The starting design is a 94-residue minibinder directed at a nuclear transport factor 2 family protein from the FCB group of bacteria.

Target sequence: MKKHQVIREYYRCYKEADKETLRDILTTDFQHKSEFTIYSNRDEMIEEIWPHVGKSWAENLQIFGTHPEYMVRYKVVGGDRPPRNMAEYIRFEADKIAEIEVFVGRELE

Starting binder sequence: MSEEAARILRELLRLLREYERNAERVVDDYDGFLREFRRRFRRLRRYIPVRFHGFFAFELAFFSAPRAEREEIVRAFLRRLRRQVLAAYRAARR

Predicted starting complex, target first:
Amino acid sequence: MKKHQVIREYYRCYKEADKETLRDILTTDFQHKSEFTIYSNRDEMIEEIWPHVGKSWAENLQIFGTHPEYMVRYKVVGGDRPPRNMAEYIRFEADKIAEIEVFVGRELE
Amino acid sequence: MSEEAARILRELLRLLREYERNAERVVDDYDGFLREFRRRFRRLRRYIPVRFHGFFAFELAFFSAPRAEREEIVRAFLRRLRRQVLAAYRAARR
């Protein structure tokens, strides 16, 4: 599967609450980093967030870079919050996502 | 070094306790809460490499919930965050 397709699947999994596919495209020791939070284990992150997925999603996803490191930008929408610009760093190990670091942009409107 | 981090962590503990007692302030002005937390977090990171669990899950829950449920979601999150800040404070004192 092309790496761009894996990245698009990552965001689809949050939108459609596809837990099994999300687990399959991430390494076991997947690192998810944001301004205040880090997860260092795929399954720990998934179990914590899962009751709440499917209520917001990425729109206008753009993917830049080449294996093994990518940047994405998108607009997160859904819920009661105004849309917000997002940028994320994505690093692969082989065919799976090993690291994402989240950078939150300013609110739109 | 350790002393400055401990002082900032005490400030965070006081801040989080105040917001827990007045959770409507977080519901009514989330960006204000974030600004106050971020300001202290950035100072803290100059001294120790700390990060906390729960923000991702909290924001998903908070923004998807009806307004009536949000104060309890905030209180639950702040209790969890405060426990982590307290653990960091104790580690900094060792």
């Amino acid at each position: 599967m092309k790496k761009h397709q894996v990245i698009r699947e990552y965001y689809r999994c949050y939108k459609e609450a596809d837990k099994e596919t999300l687990r399959d495209i991430l390494t076991t020791d997947f690192q998810h980093k944001s301004e205040f939070t880090i997860y260092s284990n795929r399954d720990e992150m998934i179990e914590e967030i899962w009751p709440h997925v499917g209520k917001s999603w990425a729109e206008n996803l753009q993917i830049f870079g080449t294996h093994p490191e990518y940047m994405v930008r998108y607009k997160v929408v859904g819920g009661d919050r105004p849309p917000r610009n997002m940028a994320e760093y994505i690093r692969f190990e082989a065919d799976k996502i090993a690291e994402i670091e989240v950078f939150v942009g300013r609110e739109l409107e | 070094m350790s002393e400055e981090a401990a002082r900032i962590l005490r400030e965070l503990l006081r801040l989080l306790r105040e917001y827990e007692r007045n959770a409507e302030r977080v519901v009514d002005d989330y960006d204000g809460f974030l600004r106050e937390f971020r300001r202290r977090f950035r100072r803290l990171r100059r001294y120790i490499p700390v990060r906390f669990h729960g923000f991702f899950a909290f924001e998903l829950a908070f923004f998807s919930a009806p307004r009536a449920e949000r104060e309890e979601i905030v209180r639950a999150f702040l209790r969890r965050l405060r426990r982590q800040v307290l653990a960091a404070y104790r580690a900094a004192r060792r």

The binder sits on the target mainly through helices 3 and 4 and the loop between them. Binder F37, R38, F41 and F55 gather around target F36, while F56 lies against target Y14, H32, Y39, M45 and I49. Salt bridges link the binder to target E35, E48, D80 and R81. All structures and binding effects described here are computed, not measured. Mutations are always in the binder, and each variant is compared with the working design, the best so far.

## Y47H+R51Y+G54Q

Y47, in helix 3, has no steady target contact. In the following loop, R51 lies against target F36, T37 and I38 and hydrogen-bonds to the S34 backbone, while G54 grazes T37, Y39 and E48. Put simply, Y47H+R51Y+G54Q is predicted to make this binder stick more tightly.

Y51 covers the same three residues without the hydrogen bond, H47 stays clear and Q54 makes only light contact. The binder backbone at F55 and F56 gains hydrogen bonds to target T37. A better-seated loop may be responsible, though no single mutation can be credited. All three enter the working design.

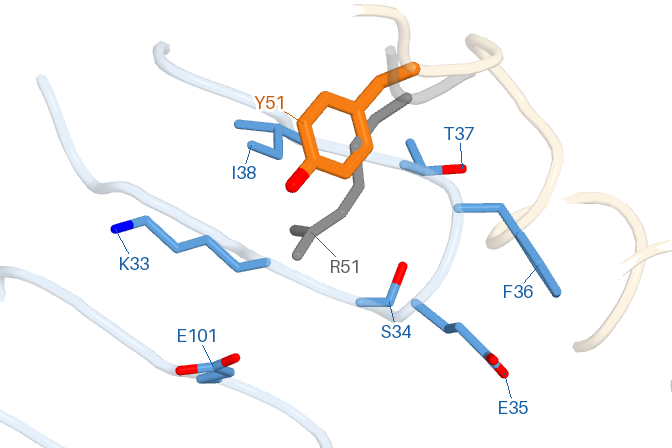
R51Y beside target S34, F36, T37 and I38, with the old side chain gray, the new one orange and target residues blue. Here and below, any dashes link polar atoms that lie close in one sampled model; the text counts only contacts that most of the models share.

## Y51E+F55Y+L60A

Y51 rests on target F36, T37 and I38, and in helix 4, F55 touches F36 and L60 touches I49 and H52. Introduced together, these mutations give a predicted affinity that is severely compromised.

The variant has no reliably placed complex. Added polarity near target F36 and a shortened leucine could each erode hydrophobic packing, but their effects cannot be separated.

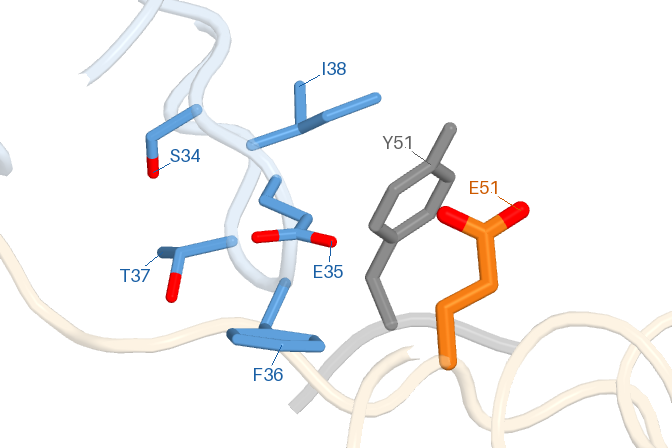
Y51E near target F36, T37 and I38, with the variant laid onto the earlier pose.

## A65R

A65, in the loop after helix 4, only brushes target D80. In the A65R variant, the modelled interaction is greatly weakened.

No dependable binding position emerges, and the old contact does not explain why. A long cation may fit poorly near target K55 and R81.

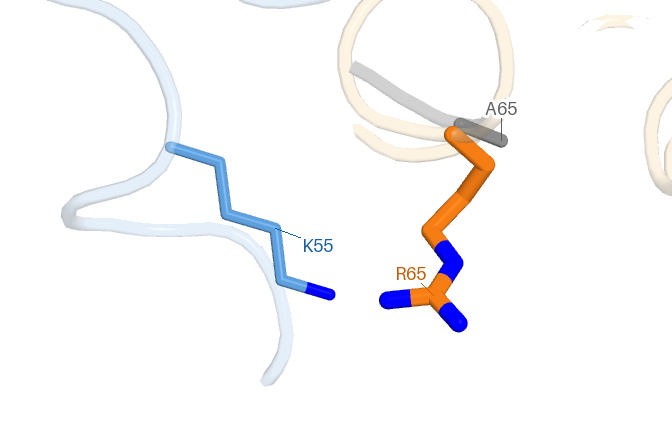
A65R near target K55, with the variant laid onto the earlier pose.

## R38Y+F52Y+F56Y

R38, in helix 3, lies against target E35 and F36 and forms a salt bridge with E35. The backbone of loop residue F52 bonds to F36 and T37, and F56 in helix 4 contacts H32, T37, Y39 and I49. For this binder, the combination is predicted to hinder binding severely.

The complex becomes uncertain. Losing the salt bridge or burying a new hydroxyl could each be costly.

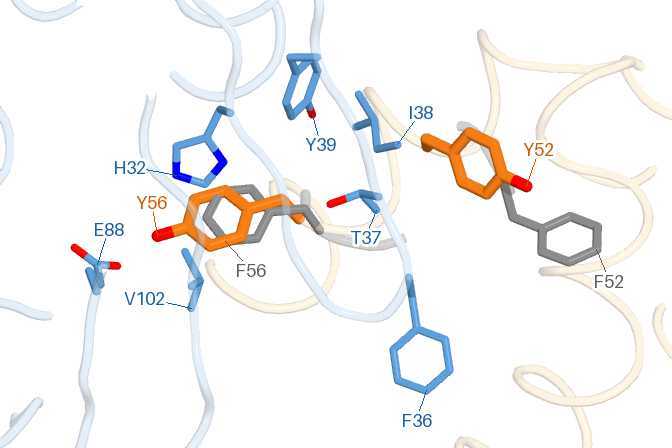
F56Y and F52Y near target H32, F36, T37, I38 and Y39.

## R70A

R70, in helix 5, forms a salt bridge with target D80. What R70A does to binding, as computed, is strengthen it.

A70 just grazes target R81. Binder F62 takes over from F63 against R81, while F63 reaches V104 and S64 reaches S56. Removing a bulky cation near R81 may let helix 4 settle better, outweighing the lost ion pair. R70A is carried forward.

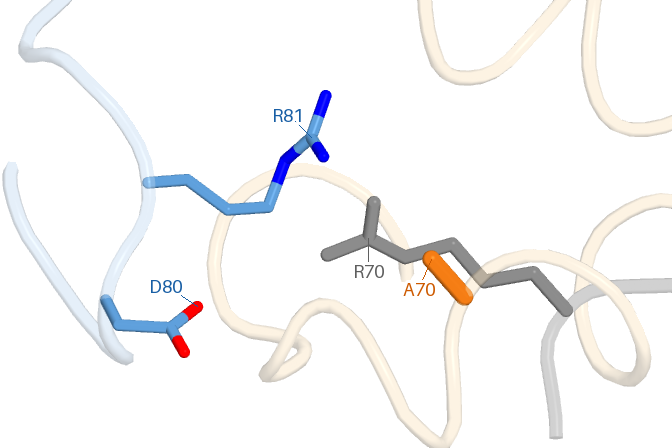
R70A beside target D80 and R81.

## E59A

E59, in helix 4, now makes only glancing contact with target V104. Put simply, E59A is expected to make the binder stick less tightly.

A59 has no steady partner. Binder L34 loses target F36, L60 loses H52, and the F56 backbone loses its bond to T37. The glutamate may help position the helix, although its direct contacts do not explain the decline.

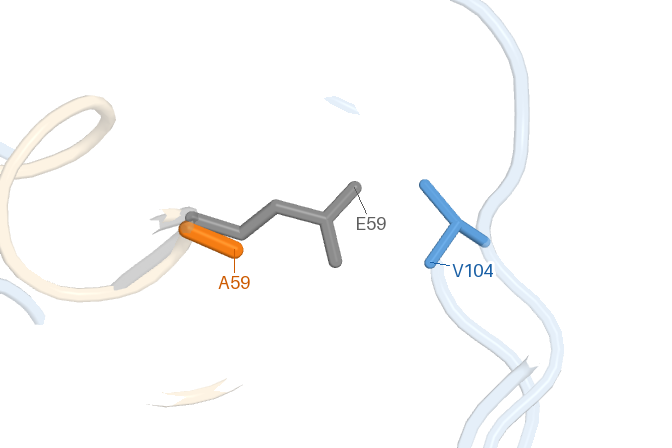
E59A beside target V104.

## D31E+R38D

In helix 3, D31 now forms a salt bridge with target R84 and a hydrogen bond to the E107 backbone, while R38 pairs with E35. Introduced into the binder, D31E+R38D gives a computed affinity that is badly compromised.

No trustworthy arrangement is found. An aspartate facing target E35 would turn attraction into repulsion, though the longer acid at position 31 could also contribute.

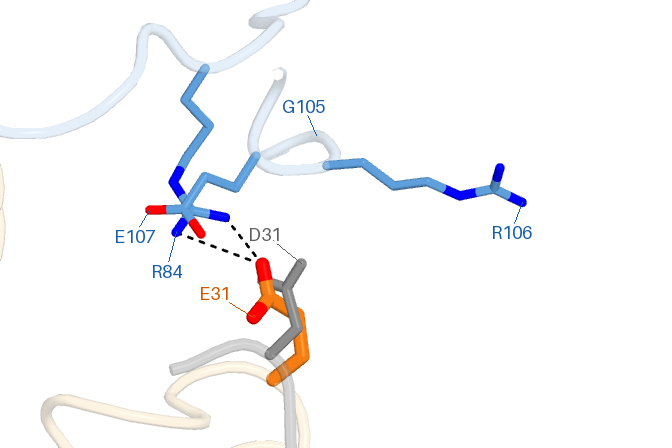
D31E near target R84, R106 and E107.

## R38K+L60K

R38 contacts target E35 and F36, and L60 rests on H52. In the R38K+L60K variant, the predicted interaction is much weaker.

K38 keeps both contacts and the salt bridge, and K60 touches target Y14 and H52. However, the backbones of binder F52, F55 and F56 all lose their bonds to T37. Lysine may be unwelcome among the aromatic rings at position 60, or an inadequate substitute for arginine at 38.

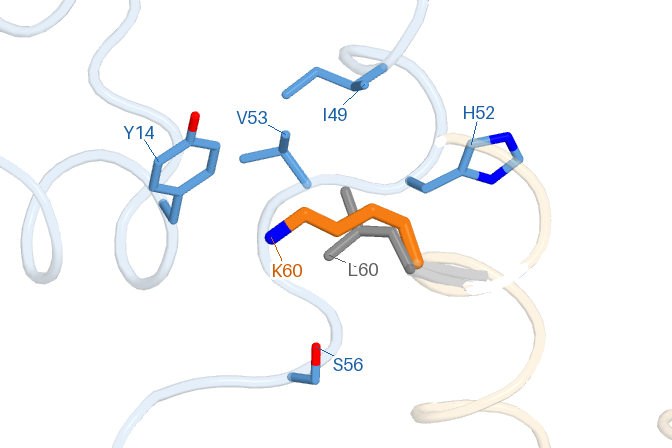
L60K among target Y14, I49, H52 and S56.

## S64G

S64, at the end of helix 4, touches target K55 and S56 and shares a backbone hydrogen bond with G79. For this binder, S64G is predicted to help binding.

G64 only skims target K55, S56, G78 and G79. Binder F56 regains Y14 and M45, and the L60 backbone bonds to S56, although the F55 and F56 bonds to T37 lapse. Glycine's small size and backbone freedom may allow a closer fit. S64G joins the working design.

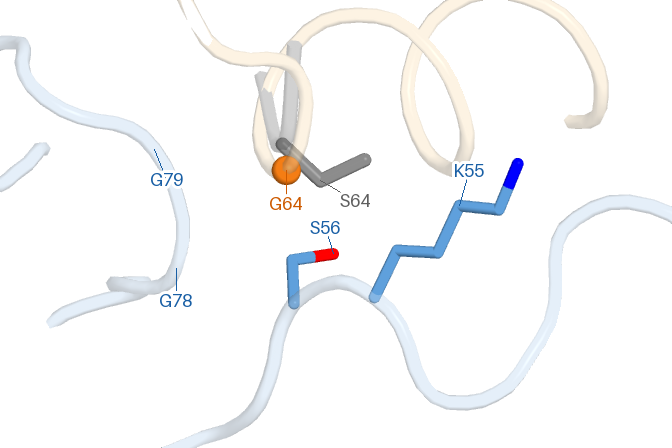
S64G near target K55, S56, G78 and G79.

## R38L+E59D

R38 holds its salt bridge with target E35, while E59 lightly touches V104. What R38L+E59D does to modelled binding is weaken it sharply.

L38 now grazes target M71, and D59 contacts M71 and pairs with R73. These unfamiliar partners suggest that the binder has shifted, perhaps because leucine cannot anchor it to E35.

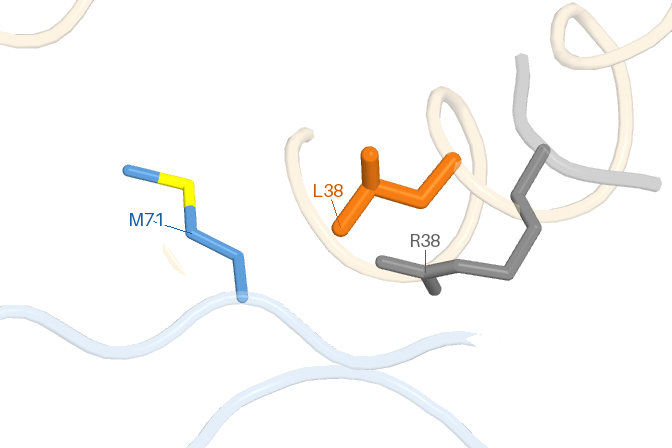
R38L near target M71, with the old binder laid onto the new pose.

## F41Y

F41, in helix 3, lies against target F36. Put simply, F41Y is predicted to leave the binder sticking about as tightly as before.

Y41 keeps that contact, suggesting that the ring matters and the hydroxyl adds little. The working design retains phenylalanine.

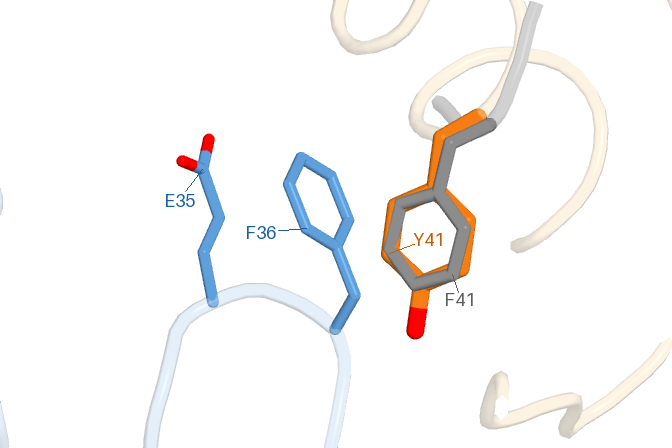
F41Y beside target E35 and F36.

## D31R

D31 pairs with target R84 and bonds to the E107 backbone. Introduced into the binder, D31R gives an expected affinity that is compromised.

R31 loses both interactions and lies against target R106. Binder Y30 gains contact with R84 and R67 with R81, but these apparently cannot offset placing a positive charge beside two target arginines.

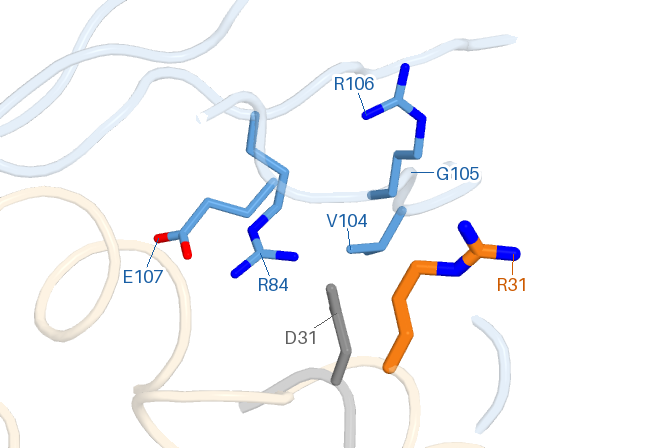
D31R near target R84, R106 and E107.

## R38M

R38 spans target E35 and F36, bridging to the glutamate. In the R38M variant, the computed interaction is drastically weakened.

The binder can no longer be placed with confidence. Methionine offers length and flexibility without charge, so this isolated change suggests that arginine's polar tip matters. Charge may not suffice, since R38K+L60K fares poorly with the bridge intact.

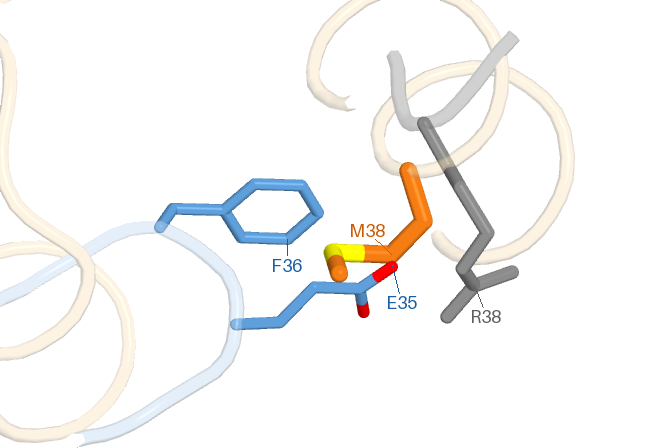
R38M near target E35 and F36, with the variant laid onto the earlier pose.

## F56D+G64S

F56 sits among target Y14, H32, Y39, M45 and I49, and G64 skims K55, S56, G78 and G79. For this binder, F56D+G64S is predicted to hinder binding.

D56 hydrogen-bonds to target H32 and S34 and keeps Y39, but gives up the other hydrophobic contacts. S64 touches K55. Polar bonds may be a poor exchange for the ring, but restoring serine also undoes an earlier gain, so the cause remains ambiguous.

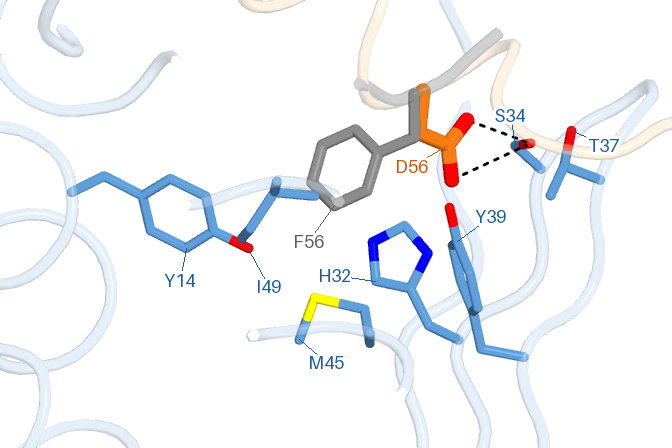
F56D among target Y14, H32, S34, Y39, M45 and I49.

## H53S+P66K

H53, in the loop before helix 4, hydrogen-bonds to the target I38 backbone, while P66, in the loop after it, grazes D80 and R81. What H53S+P66K does to predicted binding is strengthen it.

S53 only brushes target T37, and K66 lies against D80. Binder Q54 gains contact with E48 and the F55 backbone regains T37, although F56 loses Y14 and M45. Lysine may suit the acidic D80, or serine may let its loop relax. Both are carried forward.

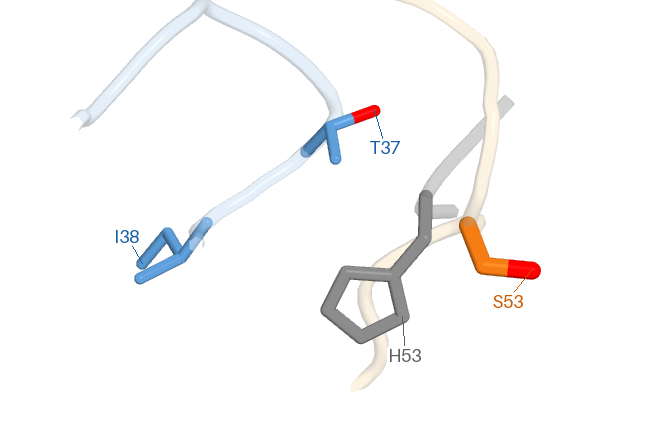
H53S beside target T37 and I38.

## F62L

F62, in helix 4, rests on target R81 and bonds to it through the backbone. Put simply, F62L is expected to make the binder stick much as before.

L62 hardly touches R81. Several nearby hydrogen bonds lapse, while the binder V27 backbone gains one to R81, which may compensate. The ring appears dispensable, but F62 stays.

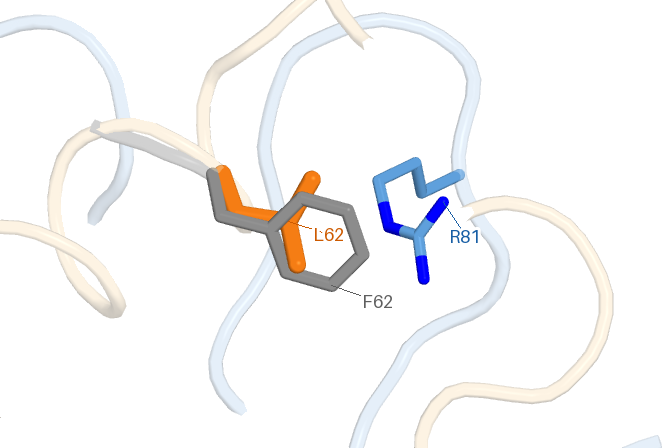
F62L beside target R81.

## A65T

The A65 backbone now hydrogen-bonds to target R81. Introduced into the binder, A65T gives a predicted affinity that is essentially conserved.

T65 skims target G79, D80 and R81. Binder F62 and F63 lose backbone bonds, and V27 again gains one to R81. A small neutral residue seems tolerable where arginine is not. A65 is retained.

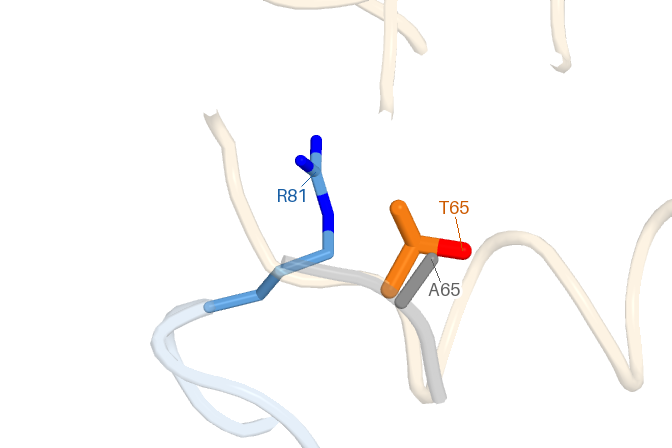
A65T beside target R81.

## What the target favors

The best design carries Y47H+R51Y+H53S+G54Q+S64G+P66K+R70A. It has a confidently modelled interface and is predicted to bind far better than the starting design.

Final binder sequence: MSEEAARILRELLRLLREYERNAERVVDDYDGFLREFRRRFRRLRRHIPVYFSQFFAFELAFFGAKRAEAEEIVRAFLRRLRRQVLAAYRAARR

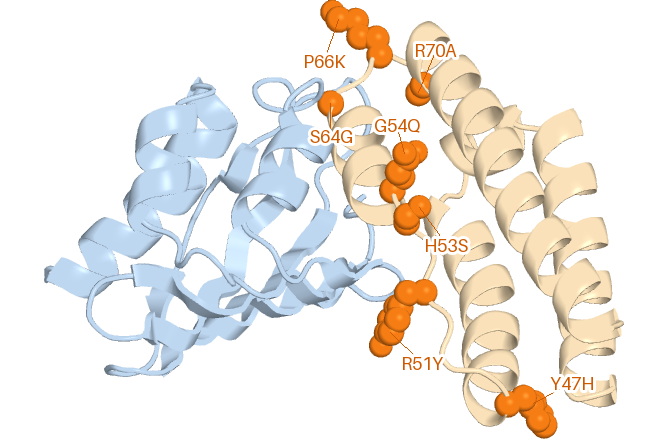
The final complex, with the target pale blue, the binder pale orange and side chains that differ from the start as orange spheres.

The predictions favor a hydrophobic surround for target F36, supplied by binder L34, F37, F41, Y51 and F55, with tyrosine also acceptable at 41. Backbone hydrogen bonds from binder F52, F55 and F56 secure the neighboring T37. Binder F56 and L60 cover the patch around target Y14, Y39 and I49, and are best kept large and nonpolar, although they are only tested alongside other mutations.

Two charged anchors are favored: binder R38 against target E35, and binder D31 against target R84. Every variant that replaces R38 fares far worse in the predictions, and a positive charge at 31 is unfavorable. Binder E59 is also worth keeping despite its sparse contacts.

Near the target's G78–R81 loop, the predictions mostly favor small binder residues: glycine at 64, alanine or threonine at 65, and alanine at 70. Lysine is accommodated at 66, but arginine is best avoided at 65 and 70, even though at 70 it can form a salt bridge.